# Ranking minibinder variants against FlgN

The target is the flagellar protein FlgN from Treponemataceae.

Target sequence: MQMQTMSLTNEEIAHRVAILKRLRGLLEEQRDKFKEYLQVLEAQENSILKEDSEAILHHVELEESILTEINTIQKVIDPMEHLYKTVHTNTDETTIPHLKTDLAKLQNQVLARNKKNRDLLKEHLVDLRTKIASMQRPRYNTGVYTDSANIGNVINIVS

Starting binder sequence: PNFLADILYIAGQAALLEAVEEPYNEEDEEELEEAYNPDDSDEEQNRRLEEFVKKMKKKVAKLKAKKAQ

The two are predicted to dock like this:
Amino acid sequence: MQMQTMSLTNEEIAHRVAILKRLRGLLEEQRDKFKEYLQVLEAQENSILKEDSEAILHHVELEESILTEINTIQKVIDPMEHLYKTVHTNTDETTIPHLKTDLAKLQNQVLARNKKNRDLLKEHLVDLRTKIASMQRPRYNTGVYTDSANIGNVINIVS
Amino acid sequence: PNFLADILYIAGQAALLEAVEEPYNEEDEEELEEAYNPDDSDEEQNRRLEEFVKKMKKKVAKLKAKKAQ
């Protein structure tokens, strides 16, 4: 009887190496896609500052395309990661954990950039709303003594 | 995290910004904020945001067609 921990066939070793190489490649592709996503978000920030809505919407199309690719890669990563975990128990491989840490950092950077861009664009929309409101109708209930508030106060005192 | 909702929310904001001003429509801005509701499931968020962006893109396209004349 051959004990599993004592030796593996050459075919089993090759199978485990193939699993590792495939998972690593998929994670590297996904990492590169998140880096592309960050680059588009940076360009989008500049377009927001210029209030170039057509450029912003173009960047949205790029972001949707990149996200679709990320999700497609994830659908392959999930079963490969399950398979990797079934054979990884006897290895001290550190490349997969390192890539997953890199991916988590990139995801947090994307979240932060998305929030920054949302907040910035909201500031521009609020400014637009404020300008329009001030042009349409002033809202106040003050009396007809609006030539000067200080003059109105002085008049009240004299009396 | 729902990346798609974030992307669609910014698309909605950009469409609001691009719509040429008549009286600013607070109802559209409120609709965008209601669609971007973190209490909703990801699927419901995405559905409502997609509907809003589609609506606003139609408004923008009509405006662009008029300006090209």

Nothing here rests on measurement: every structure and every outcome is a computed prediction.

## Trial 1

Q: What happens to binding of the target when the binder carries L16S?

A: Binding probably deteriorates, and by a large margin. In the starting design, Leu16 in the binder's first helix rests against the target's Leu125. With serine there, the binder cannot be placed reliably on the target, so its new contacts are unknown. A small polar side chain presumably cannot replace leucine's hydrophobic packing, and serine also favors helices less. The starting design remains the running best.

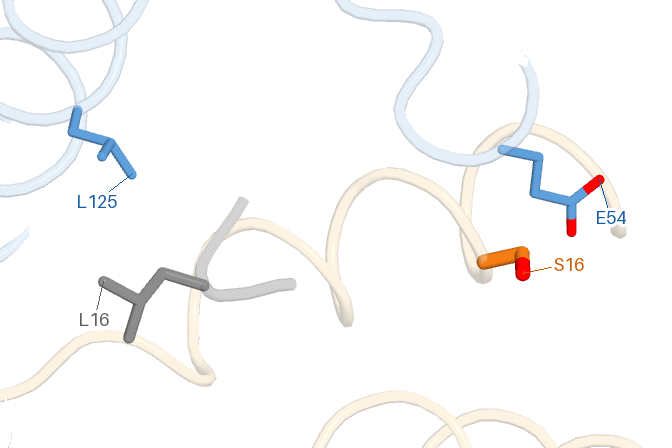
L16S, with the variant overlaid on the earlier design's pose, showing the old side chain in gray, the new one in orange and the target's Glu54 and Leu125 in blue. These views use one predicted model apiece and draw its polar contacts as dashes; only those that persist from model to model count as bonds in the text.

## Trial 2

Q: Is E22F a help, a hindrance, or neither for binding the target?

A: Neither, according to the prediction. Glu22 lies in a binder loop and makes no lasting contact with the target, and the same goes for phenylalanine. An aromatic ring seems to offer little without a surface to lie against. The mutation is not kept.

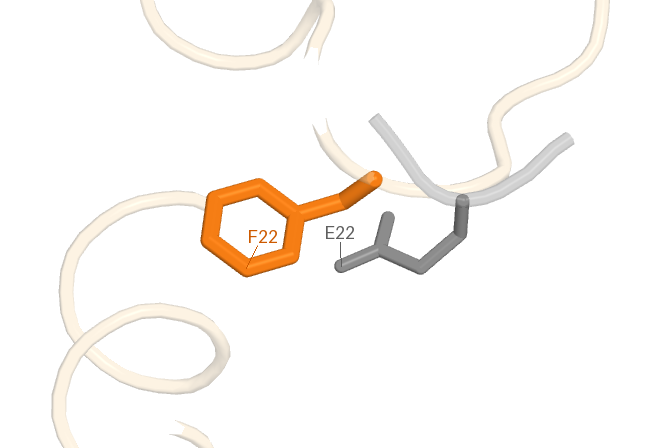
E22F, with no target residue near enough to be drawn.

## Trial 3

Q: Is the L4E variant predicted to be the better binder here?

A: No, it is predicted to be comparable. Leu4, early in the binder's first helix, touches the target's Leu67, and glutamate does too. Elsewhere, the binder's Tyr24 loses contact with the target's Ile132. The carbon stem of glutamate may supply enough packing while its charge stays in water. The running best retains Leu4.

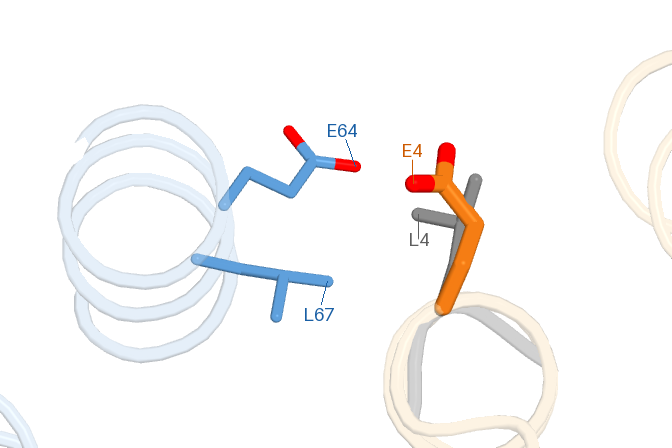
L4E beside the target's Glu64 and Leu67.

## Trial 4

Q: With Q13F, does the binder become less sticky toward the target?

A: No, it is expected to be about equally sticky. Gln13, in the binder's first helix, hydrogen-bonds to the backbone of the target's Arg118 and lies against Leu121 and Leu125. Phenylalanine gives up that bond, keeps both leucines and reaches the target's Lys122.

Other contacts shift too. The binder's Phe3, Ile10 and Glu29 pick up the target's Tyr37, Leu121 and Leu125, respectively, while the binder's Leu16 and Leu17 let go of the target's Leu125 and Glu51. The gains and losses may simply cancel, and Gln13 stays.

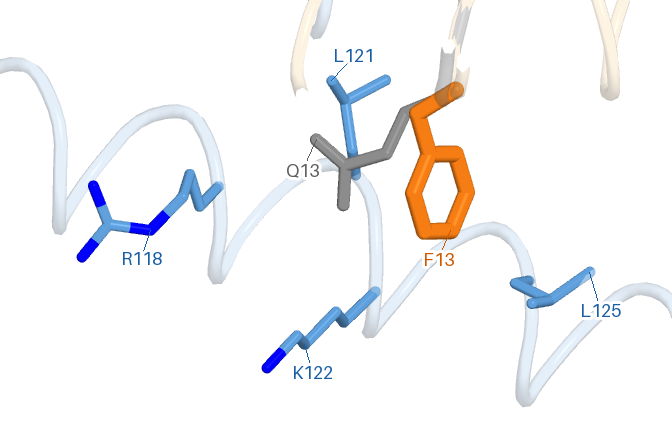
Q13F among the target's Arg118, Leu121, Lys122 and Leu125.

## Trial 5

Q: Would E18R compromise the binder's hold on the target?

A: Yes, it is predicted to weaken the hold. Glu18, late in the binder's first helix, touches the target's Ser53 and sits near the similarly charged Glu54. Arginine keeps Ser53, adds the target's Leu57 and forms a salt bridge with Glu54. Meanwhile, the binder's Ile10 gains the target's Leu121, and the binder's Tyr24 loses the target's Ile132.

Turning a repulsion into a salt bridge looks favorable, so the local contacts do not explain the result. The mutation is discarded.

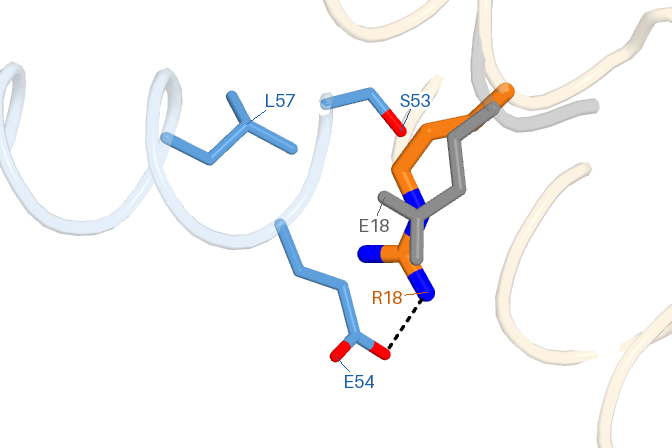
E18R with the target's Ser53, Glu54 and Leu57.

## Trial 6

Q: Does Y24L damage binding to the target?

A: It doesn't; predicted binding is stable. From the loop after the binder's first helix, Tyr24 contacts the target's Leu128, Arg129 and Ile132. The shorter leucine misses Ile132 but holds the others, which suggests that the ring is dispensable here if some hydrophobic bulk remains. The running best is unchanged.

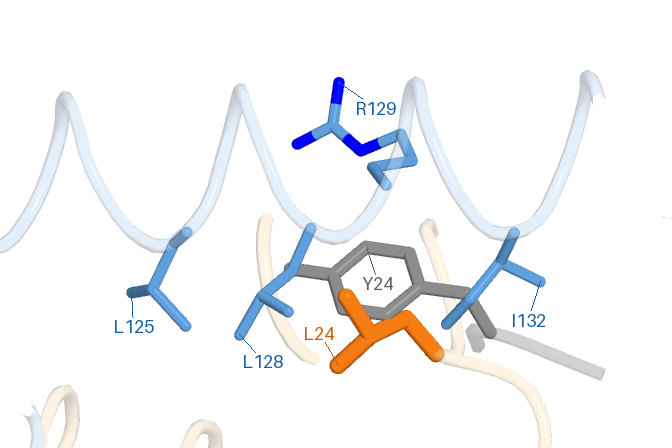
Y24L near the target's Leu125, Leu128, Arg129 and Ile132.

## Trial 7

Q: How does binding respond when the binder carries E18S?

A: It probably stays level. Serine removes the binder's negative charge near the target's Glu54 and hydrogen-bonds to Ser53, which glutamate only leans on. The binder's Tyr24 again loses the target's Ile132. Since relieving the like-charge pairing brings no gain, that repulsion seems to cost little. Glu18 is retained.

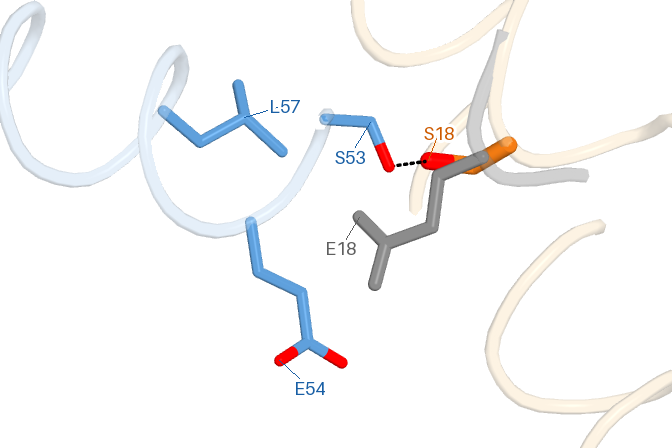
E18S alongside the target's Ser53, Glu54 and Leu57.

## Trial 8

Q: What is the verdict on A15L: a help, a hindrance, or neither?

A: A help to predicted binding. Ala15, in the binder's first helix, has no consistent contact with the target, whereas leucine reaches the target's Leu57. The likely benefit is that more hydrophobic surface is buried, by a residue that also suits a helix. The A15L variant becomes the running best.

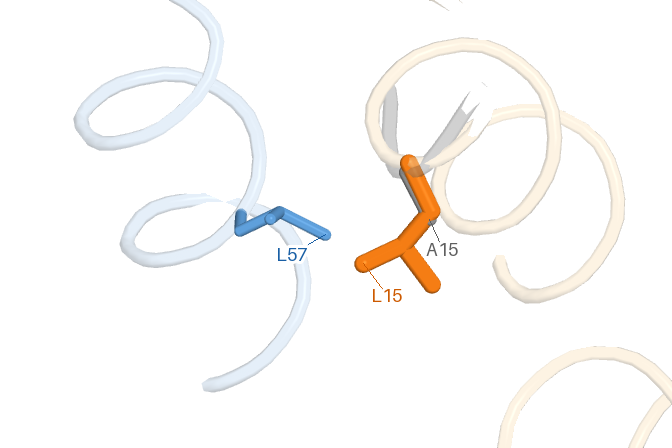
A15L next to the target's Leu57.

## Trial 9

Q: Is the E33D variant predicted to bind better than the running best?

A: No, the two are predicted to be comparable. Glu33, in the binder's second helix, forms a salt bridge with the target's Lys122. Aspartate is a carbon shorter but makes the same bridge, so the exact length appears unimportant. The mutation is not carried forward.

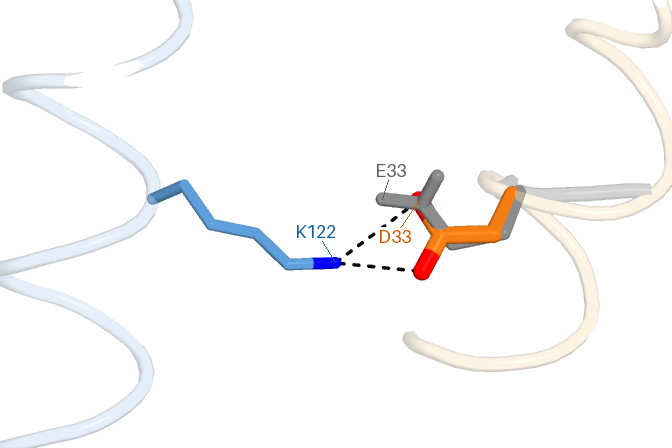
E33D with the target's Lys122.

## Trial 10

Q: Does L15K make the binder less sticky toward the target?

A: Yes, it is computed to be less sticky. Like the leucine it replaces, lysine touches the target's Leu57, but it brings a charge to a hydrophobic neighbor and is probably a poorer partner for it. The target's Glu54 also loses its salt bridge with the binder's Lys64, in the third helix, and is no longer close to the binder's Glu18. The lost bridge may contribute. Leu15 stays.

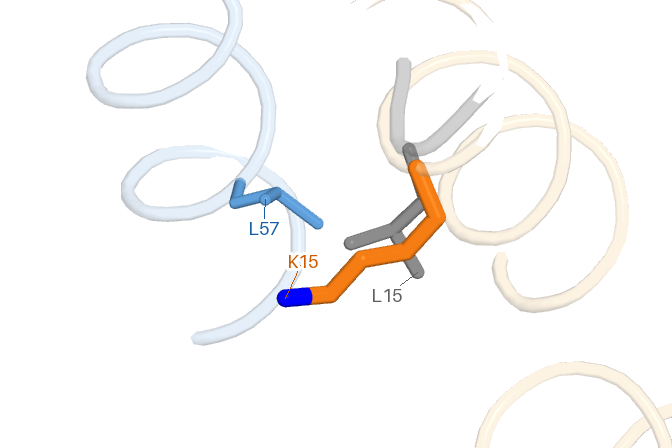
L15K beside the target's Leu57.

## Trial 11

Q: Is L8E likely to loosen the binder's hold on the target?

A: Unlikely; the modelled hold stays about the same. Leu8, in the binder's first helix, only grazes the target's Glu64. Glutamate puts a like charge near that residue, but there is little packing to lose, and water may screen the repulsion. The running best keeps Leu8.

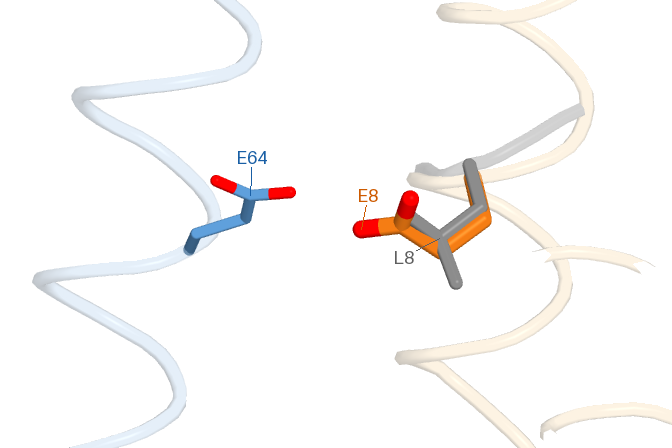
L8E near the target's Glu64.

## Trial 12

Q: Does I7K harm binding to the target?

A: It does; predicted binding suffers. Ile7, in the binder's first helix, nestles among the target's Tyr37, Val60, Glu63, Glu64 and Leu67. Lysine still touches Glu63, Glu64 and Leu67 and forms a salt bridge with Glu64, but it loses Tyr37 and Val60. The new charge pair apparently cannot repay the loss of a branched hydrophobic side chain in this pocket. Ile7 is retained.

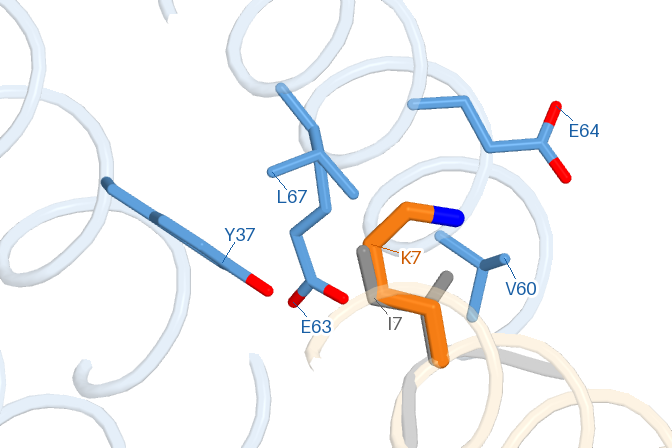
I7K among the target's Tyr37, Val60, Glu63, Glu64 and Leu67.

## Trial 13

Q: What happens to binding when the binder carries I10L?

A: Binding probably stays level. Ile10, in the binder's first helix, lies against the target's Arg118. Leucine keeps that contact and also reaches the target's Gln44 and Asn117. The two side chains are alike in size and hydrophobicity, and brushing additional polar neighbors may add little. The mutation is set aside.

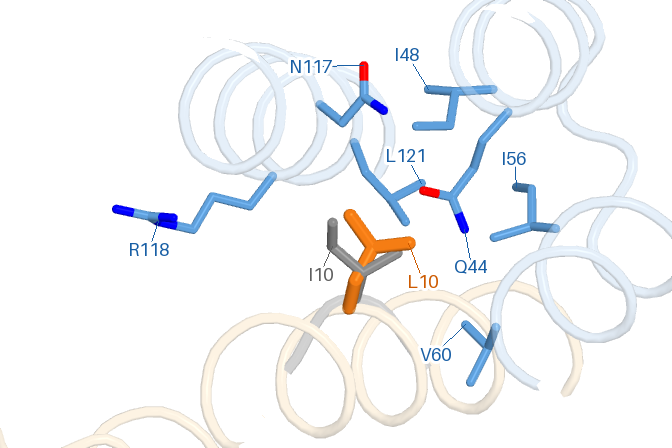
I10L with the target's Gln44, Ile48, Ile56, Val60, Asn117, Arg118 and Leu121.

## Trial 14

Q: Does E18Q help binding, hinder it, or do neither?

A: Neither, really, as far as the prediction goes. Glutamine has roughly the shape of the binder's Glu18 without its charge. It stays against the target's Ser53, adds a hydrogen bond to it and ends the like-charge pairing with Glu54. As with serine, the new bond may be worth little more than one to water. The running best stands.

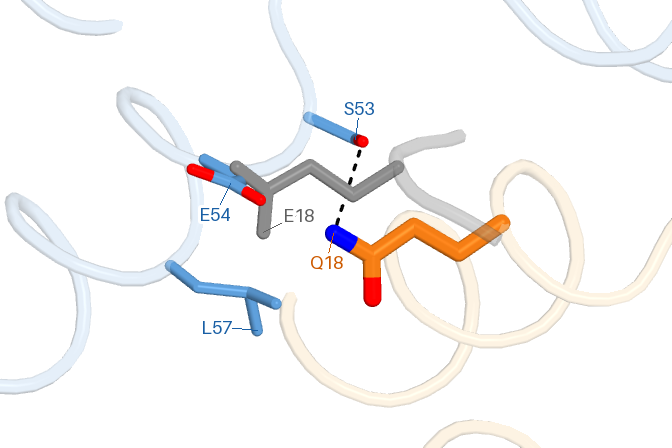
E18Q beside the target's Ser53, Glu54 and Leu57.

## Trial 15

Q: Is the V20G variant predicted to be the better binder here?

A: Yes, it is predicted to be better. Val20, in the loop after the binder's first helix, rests on the target's Leu128, while glycine only skims Leu128 and Ile132. Reduced contact does not explain a gain. One possibility is that glycine lets the loop adopt a backbone shape that branched valine resists. V20G joins A15L in the running best.

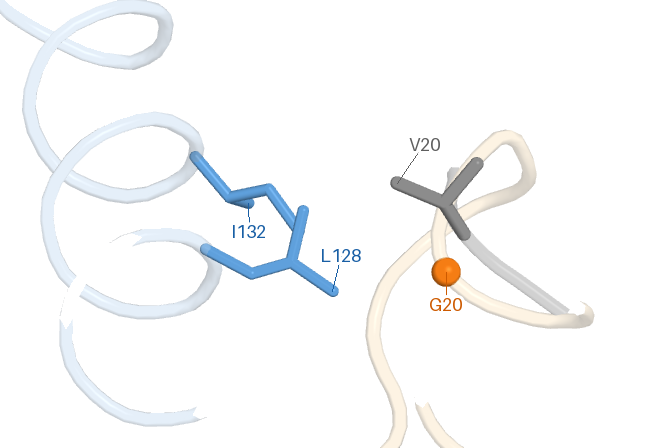
V20G near the target's Leu128 and Ile132.

## Trial 16

Q: Now that the binder has Gly20, does E33D make it less sticky toward the target?

A: No, it is expected to be about as sticky as before. This time the second-helix residue changes partners: Glu33 pairs with the target's Lys122, whereas aspartate pairs with the target's Lys115 and Arg118. The binder's Pro23 also gains the target's Arg129, and the binder's Phe3 loses the target's Phe34. This basic stretch of the target seems to offer an acid interchangeable salt bridges. Glu33 stays.

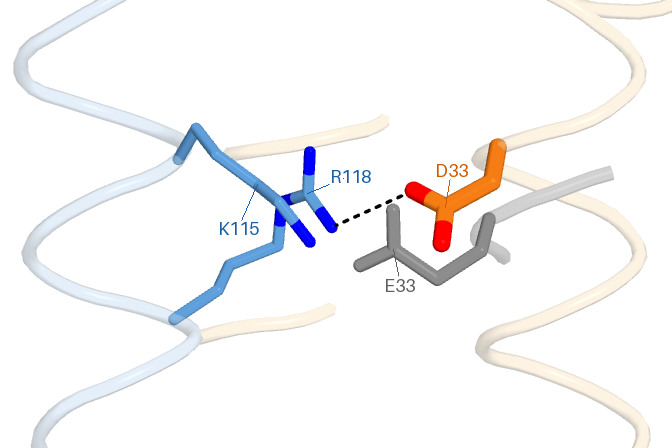
E33D with the target's Lys115 and Arg118, the old binder overlaid on the new pose.

## Trial 17

Q: Would P23G compromise the binder's hold on the target?

A: Unlikely; the hold is predicted to tighten. Neither proline nor glycine at this binder loop position stays in touch with the target, but new contacts appear elsewhere. The binder's Ile10, Leu17 and Glu21 reach the target's Leu121, His124 and Lys131, respectively. Removing proline's rigid ring plausibly lets the loop and the preceding helix settle more closely against the target. The running best now carries A15L, V20G and P23G.

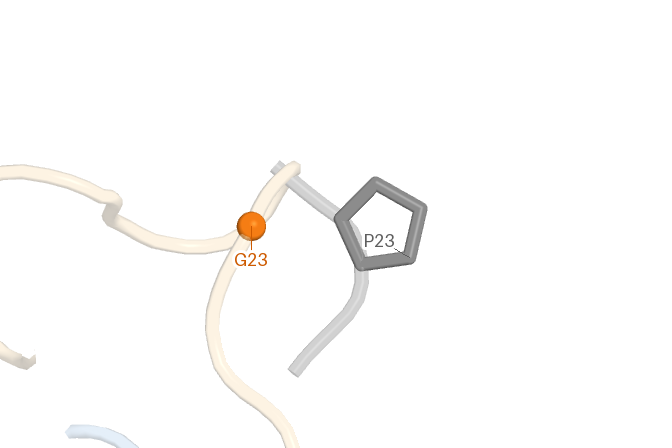
P23G, with the old binder overlaid on the new pose and no target residue near enough to be drawn.

## Trial 18

Q: Does L17W damage binding to the target?

A: It doesn't; computed binding holds steady. Leu17, in the binder's first helix, contacts the target's His124 and Leu125. Tryptophan keeps both and spreads to the target's Glu51, Ser53 and Leu128. The binder's Glu29 gains a salt bridge with the target's Lys122, but the binder's Ile10 loses the target's Leu121. The larger ring fits, though its added contacts are partly with polar residues and may only offset that loss. Leu17 is retained.

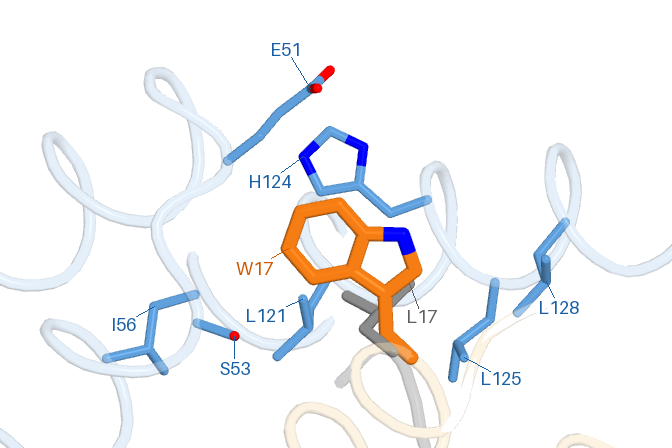
L17W among the target's Glu51, Ser53, Ile56, Leu121, His124, Leu125 and Leu128.

## Trial 19

Q: What becomes of binding when the binder carries E18D?

A: It probably stays level. Aspartate keeps the contact that the binder's Glu18 makes with the target's Ser53 and adds a hydrogen bond to it, while its charge is no longer close to Glu54. As with serine and glutamine, these adjustments appear to matter little. The mutation is not adopted.

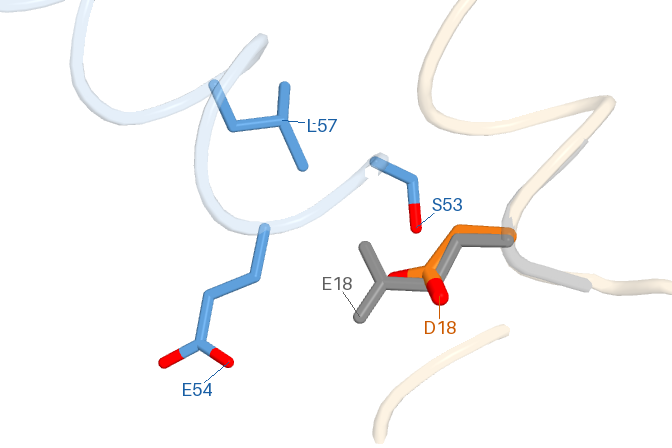
E18D with the target's Ser53, Glu54 and Leu57.

## The final design

The overall best is the variant from trial 17, carrying A15L, V20G and P23G. It is predicted to bind far better than the starting design, and its interface is modelled with confidence.

Final binder sequence: PNFLADILYIAGQALLLEAGEEGYNEEDEEELEEAYNPDDSDEEQNRRLEEFVKKMKKKVAKLKAKKAQ

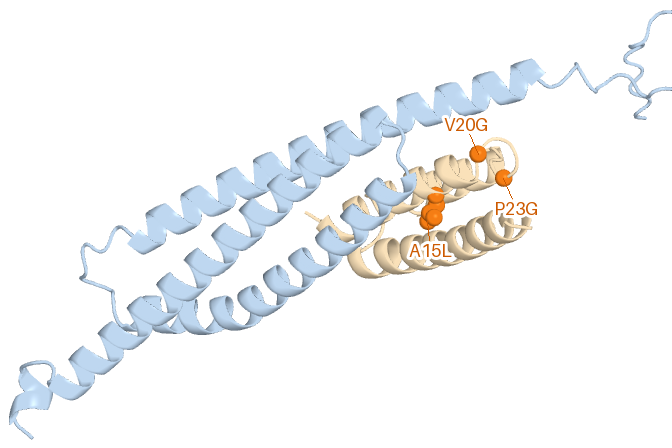
The whole final complex, with the target in pale blue, the binder in pale orange and the side chains that differ from the start as orange spheres.

## What this target wants from a binder

The predictions favor a first helix that presents a hydrophobic face to the target's helices. The binder's Phe3 and Ile7 occupy the region around the target's Tyr37 and Leu67. Further along, the binder's Ala11, Ala14 and Leu15 cover the target's Val60, Ile56 and Leu57, and the binder's Ile10, Gln13, Leu16 and Leu17 meet the stretch around the target's Leu121 and Leu125. The case for hydrophobic side chains is clearest at binder positions 7, 15 and 16. Positions 10, 13 and 17 accept leucine, phenylalanine and tryptophan, respectively, without gain, while the roles of Phe3, Ala11 and Ala14 rest on modelled contacts alone.

Around this face, the binder's acidic Asp6, Glu21 and Glu33 pair with the target's Arg118, Lys131 and Lys122, and the binder's Glu26 and Glu29 both pair with the target's Arg129. Of these, only position 33 is varied, and either acid serves. In the binder's loop, the predictions favor glycine at positions 20 and 23, probably for backbone freedom, and accept tyrosine or leucine at 24.

The predictions argue against serine at binder position 16, lysine at 7 or 15, and arginine at 18, although several other polar residues are tolerated at 18. They also caution against judging a mutation by a new salt bridge or hydrogen bond alone: the predicted gains here come from a leucine that reaches a hydrophobic neighbor and from glycines in the loop.